A binder for this site on the Rap1a immunity protein domain-containing protein from Halioxenophilus aromaticivorans has to cover a helical patch of methionine, valine and aromatic side chains bordered by arginines and acids. The patch offers escape from water, while the charges need partners or continued access to it. Structure-based predictions stand in for measurements throughout, so every structure and binding effect here is computed.

Target sequence: MPVEQRDLSGIEFWAAYMSKDVKQRRFAEMYLVGVLDSSEGYMWCGYDQVKGGSIQELLYRKLSKANEEFMAVRASHLITNILADSLPCRERK

Starting binder, an 84-residue miniprotein: SKKKEKKEIKKLMEESFDEALKEVENDPETRKDLEELREELMNNEELRLKHARTFNKGRELGFSPVEILEALLIMVKDSKKRNQ

Folding the sequences together gives this model.
Amino acid sequence: MPVEQRDLSGIEFWAAYMSKDVKQRRFAEMYLVGVLDSSEGYMWCGYDQVKGGSIQELLYRKLSKANEEFMAVRASHLITNILADSLPCRERK
Amino acid sequence: SKKKEKKEIKKLMEESFDEALKEVENDPETRKDLEELREELMNNEELRLKHARTFNKGRELGFSPVEILEALLIMVKDSKKRNQ
Repeated sequence: MPVEQRDLSGIEFWAAYMSKDVKQRRFAEMYLVGVLDSSEGYMWCGYDQVKGGSIQELLYRKLSKANEEFMAVRASHLITNILADSLPCRERK
Repeated sequence: SKKKEKKEIKKLMEESFDEALKEVENDPETRKDLEELREELMNNEELRLKHARTFNKGRELGFSPVEILEALLIMVKDSKKRNQ
């Protein structure tokens, strides 16, 4: 089990996502699939505007430069906040 | 039909839990958490359907039952904290 407490911080997510251990990477990728699937259209919009690799590229760009304080939040919030800032839902009135 | 698809995904989830619980039988904490998740997903159709697409995507992408369910464990826990 890659996360002992079942809470996942952005720091833990990023460490797993960039890990040399394939099990860690697969966990992070599966978790990311779930976060994207559950949040698109509500917190961010843009599957139509981005190709599949663009989201991973965006996250890599933002998180590789992020400091520890920025990443020390719940991973789902970190991911969705980044996406909401870069790919906002336009039609909210 | 969509009703048939909902029954199929529930059956697939039950089978995935059986497989994952057997794989982690020597890890009591993970086993306990997965049994709690199983109870929540099997007894709450709304919650199950909320996560069914993610579950199905994980299977299509080639993730194992343990990998999918451990990710869902965190996601469902996040949902509960947000509602509290």

The binder approaches mainly with helices 3 and 4 and the loop between them, while helix 2 lies beside target R6. Residues are the binder's unless labelled as the target's. Each variant is compared with the reference, the best design so far, and its mutations carry forward only if it becomes the new reference.

## Positions 33 and 74

Q: What follows from D33→Y in helix 2 together with I74→V in helix 4?

A: The pair is expected to enhance affinity, and this variant becomes the reference. Y33 packs against target R6, replacing the aspartate's salt bridge, and T30 loses its hydrogen bond to that arginine. The smaller V74 keeps isoleucine's contacts with target L8, F27 and Y31, while K77 gains a salt bridge to target D7. Neither mutation can be credited alone.

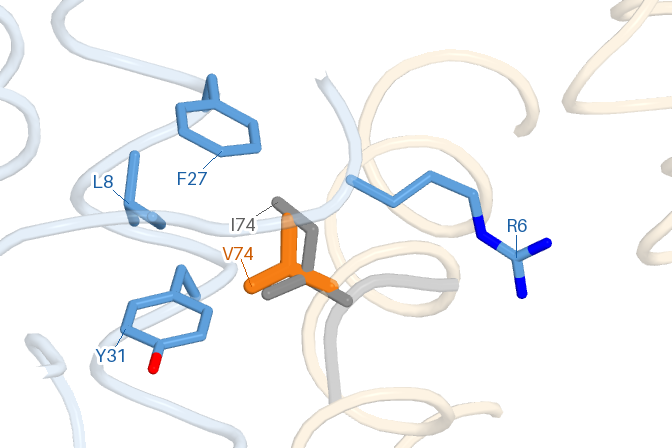
I74→V beside target R6, L8, F27 and Y31, with the old side chain gray, the new one orange and target residues blue. Only one of the repeated predictions is pictured each time, with dashes for its possible hydrogen bonds; the text follows the consensus of the predictions, so the two can differ.

## Position 67

Q: How does shortening a helix 4 acid, E67→D, affect binding?

A: It is expected to reduce affinity sharply. E67 lies against target R26 and forms a salt bridge with it, whereas the variant has no reliable docking arrangement. Aspartate keeps the charge, so the missing methylene probably costs necessary reach.

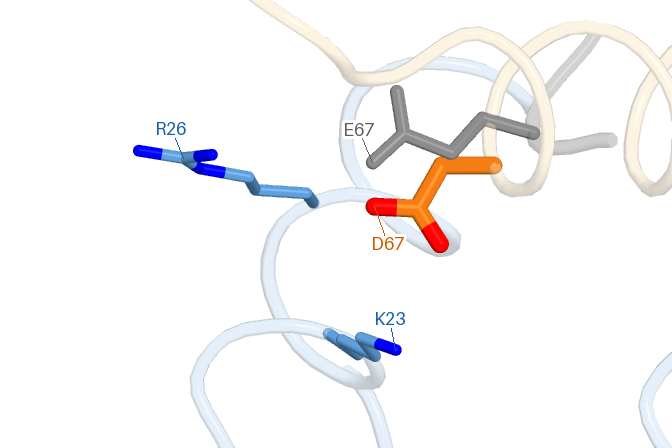
E67→D with target K23 and R26.

## Position 78

Q: What does an aromatic ring do later in helix 4, with D78→Y?

A: A large reduction in affinity is expected. In the reference, D78 hydrogen-bonds to target Y31 and forms a salt bridge with target R74. The variant cannot be placed with confidence, plausibly because a bulky neutral ring cannot replace a compact acid among these polar partners.

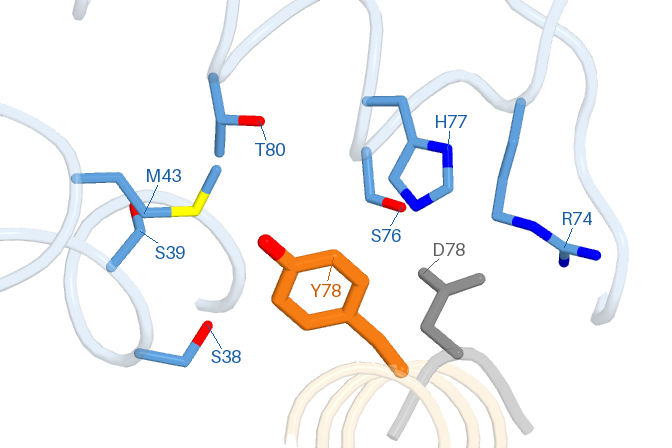
D78→Y near target S38, R74, S76 and H77.

## Positions 58 and 62

Q: What happens with G58→I in helix 3 and G62→Y in the following loop?

A: Expected affinity falls steeply. G58 only grazes target M30, and the backbone of G62 hydrogen-bonds to target R26. No dependable pose emerges for the variant. Isoleucine may crowd the methionine, or tyrosine may disfavor a turn that glycine makes easily.

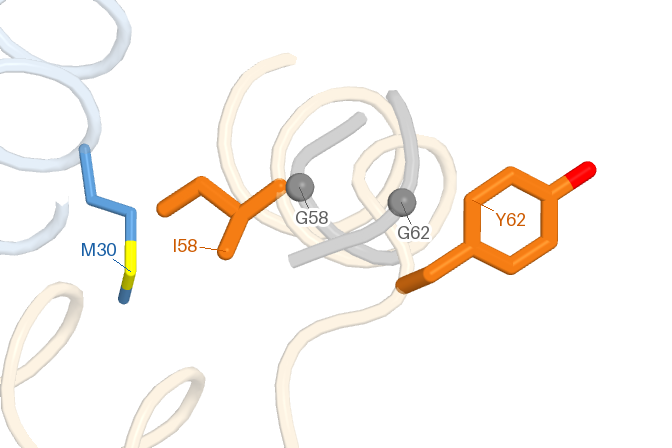
G62→Y and G58→I with target M30.

## Positions 54 and 58

Q: And if G58→I is paired with T54→N, also in helix 3?

A: This combination is expected to reduce affinity greatly. T54 rests on target G34 and hydrogen-bonds to target D37; asparagine could also donate a hydrogen bond, but has a different shape. The variant's placement is uncertain. G58→I is common to this variant and the previous one, suggesting limited room near target M30, although it is never tested alone.

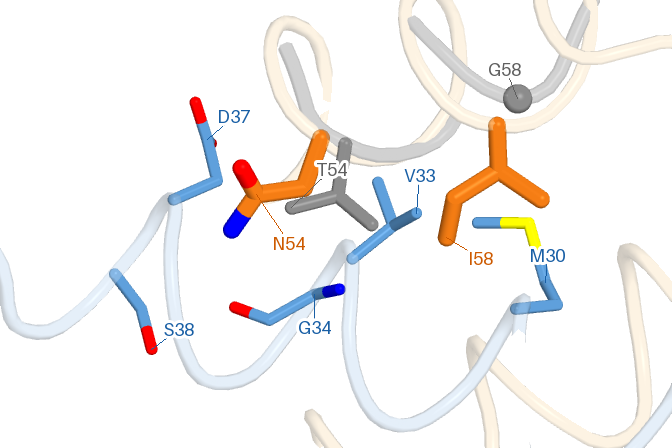
T54→N and G58→I, laid onto the earlier design's pose, with target M30, V33, G34 and D37.

## Positions 33 and 68

Q: How do Y33→F in helix 2 and I68→L in helix 4 fare?

A: Together they are expected to reduce affinity substantially. F33 does not sustain tyrosine's packing on target R6, and K77 loses its hold on target D7. L68 meets target M30 just as isoleucine does. The hydroxyl may help position the ring, or leucine's different branching may disturb the fit.

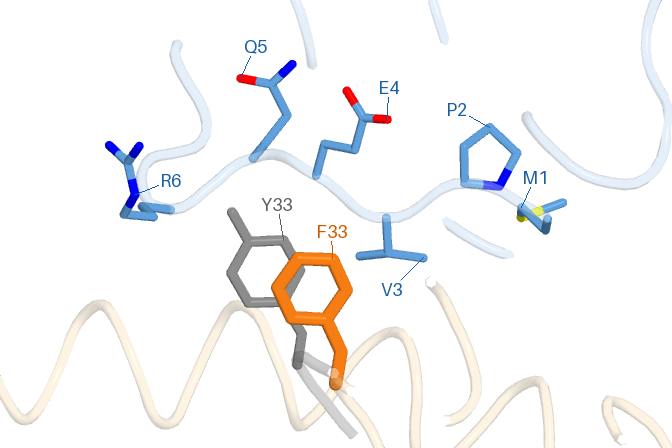
Y33→F beside target residues M1 through R6.

## Position 75

Q: What comes of M75→L in helix 4?

A: Affinity is expected to rise, making this variant the reference. Leucine keeps methionine's packing on target Y31 and G34 and adds target V35. D78 also settles against target S76, although K81 loses its salt bridge to target D7. A branched, less flexible side chain seems to fit well over the surface that the target's glycine leaves open.

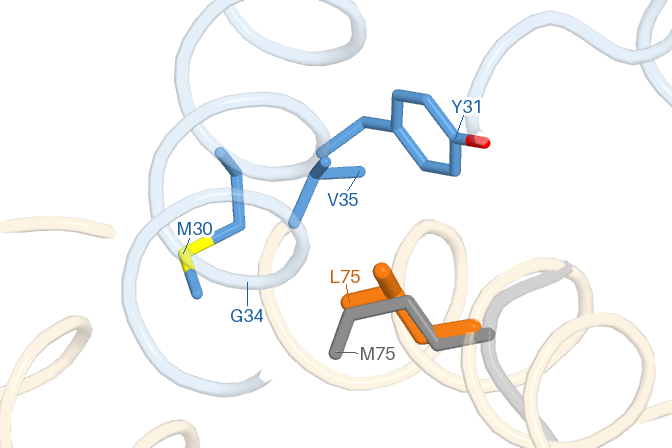
M75→L with target M30, Y31, G34 and V35.

## Positions 63 and 84

Q: What is the effect of F63→Y in the loop, combined with Q84→E at the C-terminus?

A: Enhanced affinity is expected, and both mutations enter the reference. The ring at 63 still lies on target R26 and M30, and now hydrogen-bonds to target E29 where it previously only packed. E36 gains a salt bridge to target R6, while I68 eases away from target M30. Residue 84 has no lasting target contact in either form, but that does not exclude a contribution.

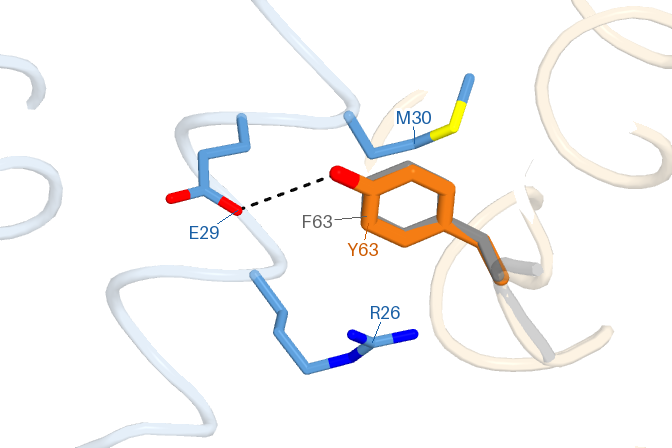
F63→Y with target R26, E29 and M30.

## Positions 30 and 74

Q: What do two large rings, T30→W in helix 2 and V74→Y in helix 4, bring?

A: They are expected to reduce affinity. Y74 retains valine's contacts with target R6, L8 and Y31, extends to target D7 and F27, and hydrogen-bonds to target R6. W30 merely brushes that arginine, which T30 does not steadily contact. Meanwhile T54 loses its backbone hydrogen bond to target D37, so the added bulk may shift the binder.

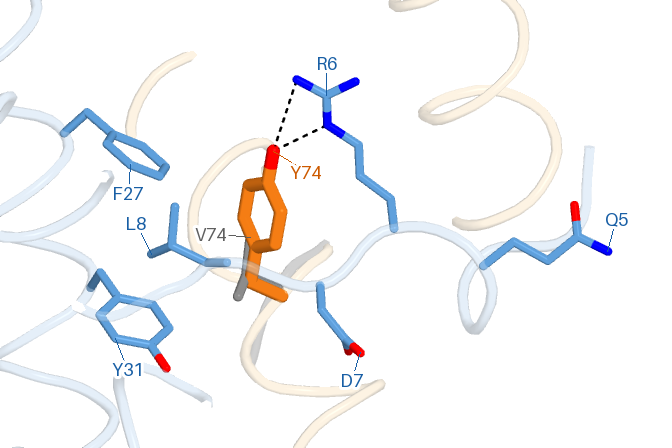
V74→Y among target R6, D7, L8, F27 and Y31.

## Positions 68 and 74

Q: What if bulk is redistributed along helix 4 by I68→F and V74→A?

A: The expected loss of affinity is large. F68 packs more fully on target M30, but A74 keeps only target Y31, giving up target R6 and L8. The hydrogen bonds from T54 to target D37 and the salt bridge from E36 to target R6 disappear. Alanine may underfill its site, phenylalanine may overfill its own, or both.

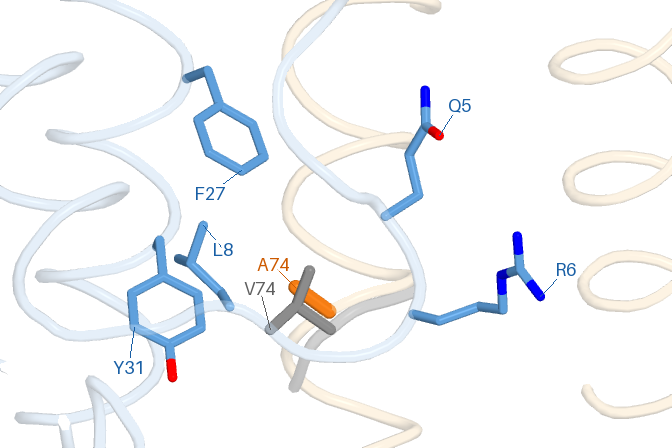
V74→A with target R6, L8, F27 and Y31.

## Positions 73 and 77

Q: How does moving a positive charge along helix 4, through L73→K and K77→M, play out?

A: Lower affinity is expected. M77 still packs on target R6 but cannot form lysine's salt bridge to target D7, which K81 takes up. K73 loses leucine's faint contact with target R6, and Y33, E36 and V74 also disengage from it. A new positive charge near that arginine may be unwelcome.

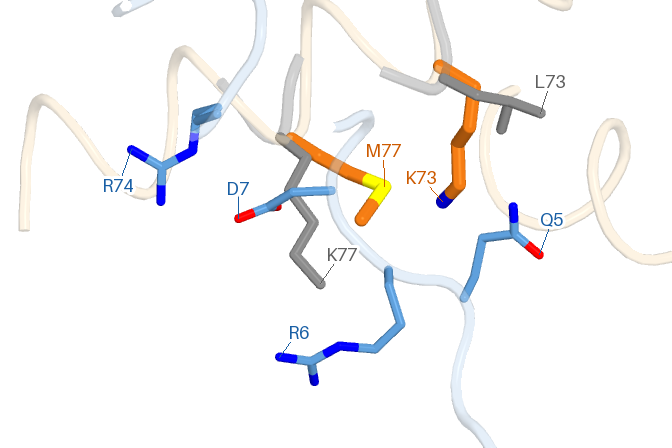
K77→M and L73→K near target R6, D7 and R74.

## Position 82

Q: What does R82→T do at the end of helix 4?

A: Expected affinity is essentially unchanged. Arginine only skims target S38, and threonine finds no regular partner. E36 and V74 also lose contact with target R6, apparently at little cost.

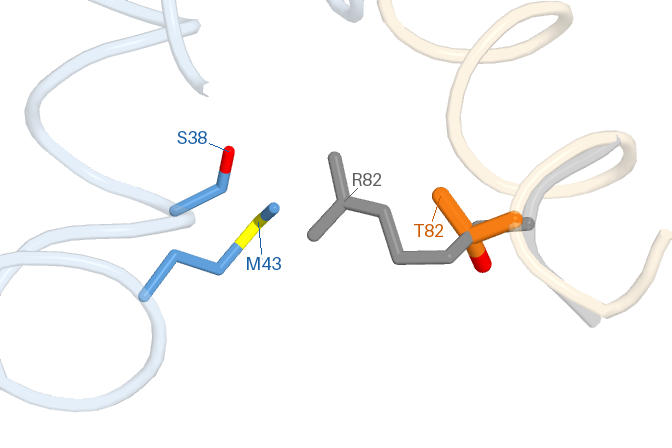
R82→T with target S38 and M43.

## Positions 36 and 71

Q: What results from E36→L in helix 2 with A71→G in helix 4?

A: The variant is expected to reduce affinity. L36 cannot keep the salt bridge to target R6. A71 nestles against target M30 and Y31, whereas glycine makes only glancing contact with target F27 and Y31. The previous variant loses the same salt bridge harmlessly, which points toward the missing methyl group or glycine's poor helix propensity, without isolating either.

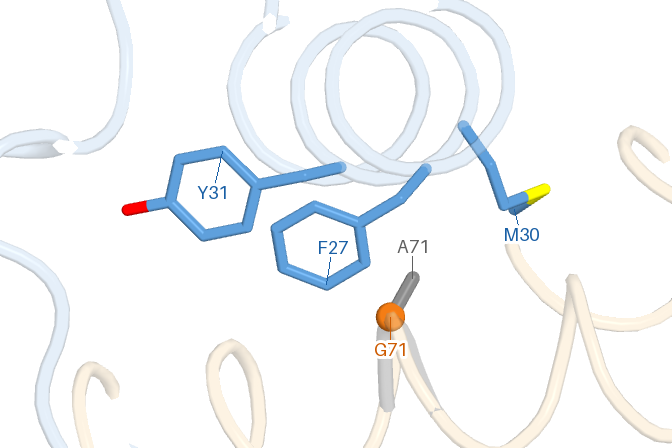
A71→G with target F27, M30 and Y31.

## Positions 27 and 63

Q: What happens in the loops with D27→A and the reversal Y63→F?

A: Little change in affinity is expected. Residue 27 makes no stable target contact either way. F63 gives up the hydrogen bond to target E29 but packs on it, along with target R26 and M30. The ring thus seems more important than its hydroxyl, which cautions against crediting the earlier gain to that hydrogen bond alone.

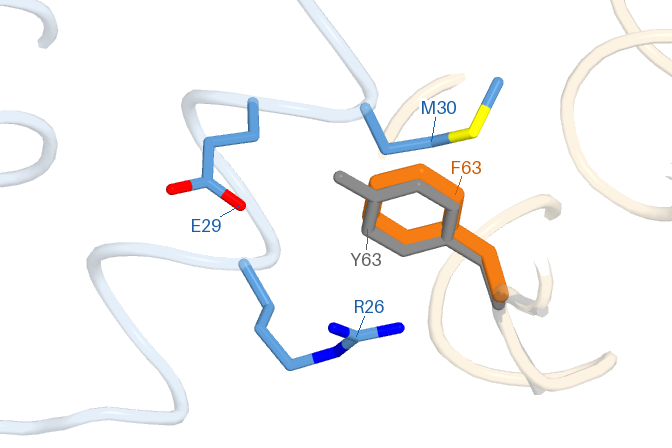
Y63→F with target R26, E29 and M30.

## Positions 36 and 77

Q: How does the binder respond to E36→D in helix 2 and a charge reversal, K77→E, in helix 4?

A: These mutations are expected to leave affinity about the same. The salt bridges from position 36 to target R6 and from 77 to target D7 both vanish. E77 still packs on target R6, but sits near the like charge of target D7. The contacts do not explain this tolerance, though neither bridge appears essential.

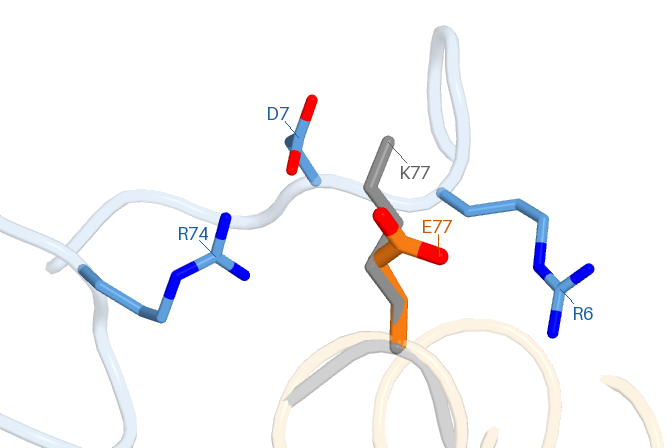
K77→E with target R6, D7 and R74.

## Positions 33 and 71

Q: What follows when Y33→D in helix 2 accompanies A71→Y in helix 4?

A: Affinity is expected to drop severely. D33 loses tyrosine's packing on target V3 and R6, and the binder docks differently. Y71 spreads across target M1, P2, V3, M30, Y31 and G34, hydrogen-bonding to the backbone of target Y31. The starting design holds the original pose with D33, so the likelier cause is a ring too large for alanine's space.

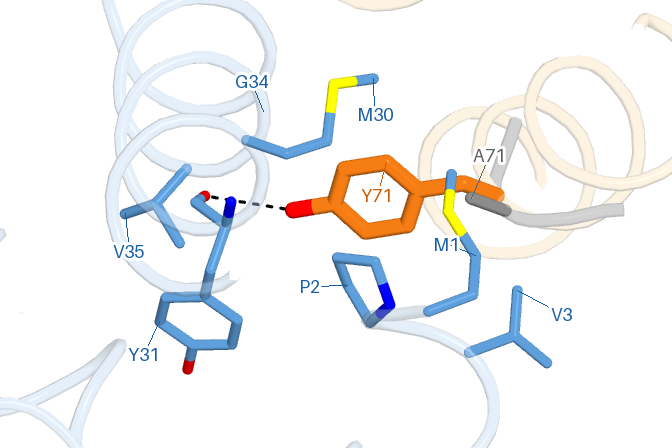
A71→Y, with the old binder laid onto the new pose, near target M1, P2, V3, M30, Y31 and G34.

## Position 68

Q: What about I68→V alone in helix 4?

A: No appreciable change in affinity is expected. Valine packs on target M30, which isoleucine touches only lightly, and the salt bridge from E36 to target R6 lapses. Both side chains branch at the beta carbon, a shape that may suit this position.

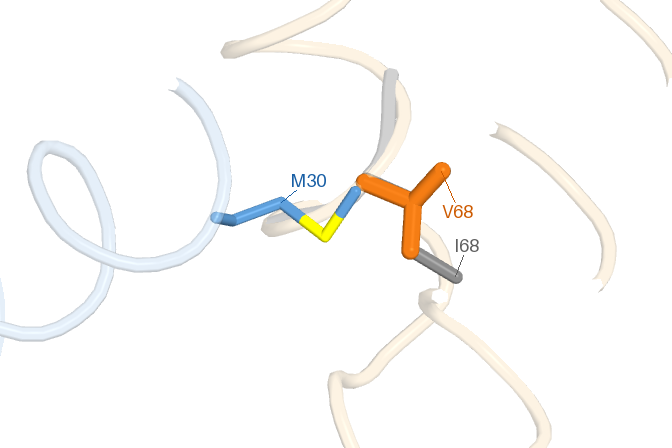
I68→V with target M30.

## Positions 67 and 68

Q: How do the helix 4 neighbors E67→D and I68→L behave together?

A: A major reduction in affinity is expected. D67 pairs with target K23 instead of target R26, and G62 loses its backbone hydrogen bond to that arginine. L68 packs on target M30 without compensating. E67→D is already very costly alone, so leucine's share is unclear.

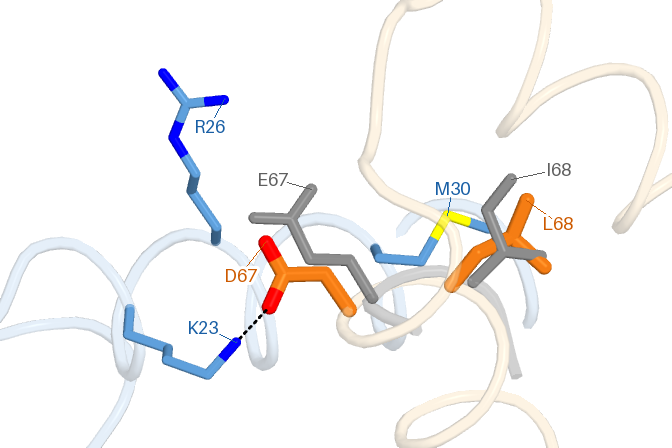
E67→D and I68→L with target K23, R26 and M30.

## The charge at position 67

Q: What does reversing this helix 4 charge with E67→K do?

A: It is expected to reduce affinity drastically. The variant has no trustworthy pose, and lysine would bring a positive charge to the spot where glutamate pairs with target R26. Taken with the aspartate variants, this suggests a need for both negative charge and length.

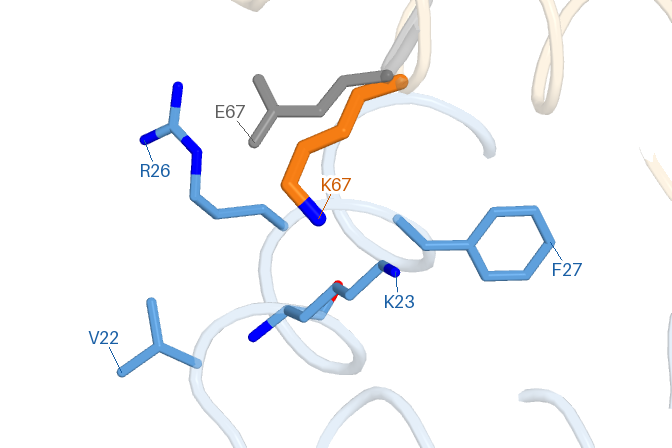
E67→K, laid onto the earlier design's pose, with target V22, K23, R26 and F27.

## The resulting design

The best design carries D33→Y, F63→Y, I74→V, M75→L and Q84→E. Its interface is modelled with confidence, and its predicted affinity is far higher than that of the starting binder.

Final sequence: SKKKEKKEIKKLMEESFDEALKEVENDPETRKYLEELREELMNNEELRLKHARTFNKGRELGYSPVEILEALLVLVKDSKKRNE

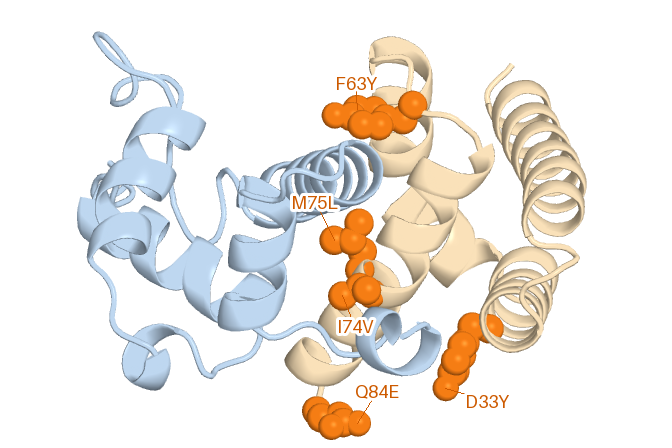
The whole final complex, with the target pale blue, the binder pale orange and side chains that differ from the start as orange spheres.

## What this target wants

The predictions favor a close-fitting nonpolar center over target M30, Y31, G34 and V35: alanine at 71, a modest branched residue such as valine at 74, and leucine at 75. Isoleucine or valine suits 68, and either tyrosine or phenylalanine suits 63.

Around that center, they favor glutamate at 67 for target R26 and aspartate at 78 for target R74, Y31 and S76. R53, T54 and K57 surround target D37, and Y33 covers target V3 and R6, though these are not tested individually. Positions 27 and 82, and the salt bridges from 36 and 77, appear more forgiving.

The clearest things to avoid are shortening or reversing the acid at 67 and putting tyrosine at 78. Paired mutations also argue for keeping the glycines at 58 and 62, and against either a large ring or a smaller residue at 71 or 74. At this site, the predictions favor side chains that preserve the overall fit over those that simply touch more of the target.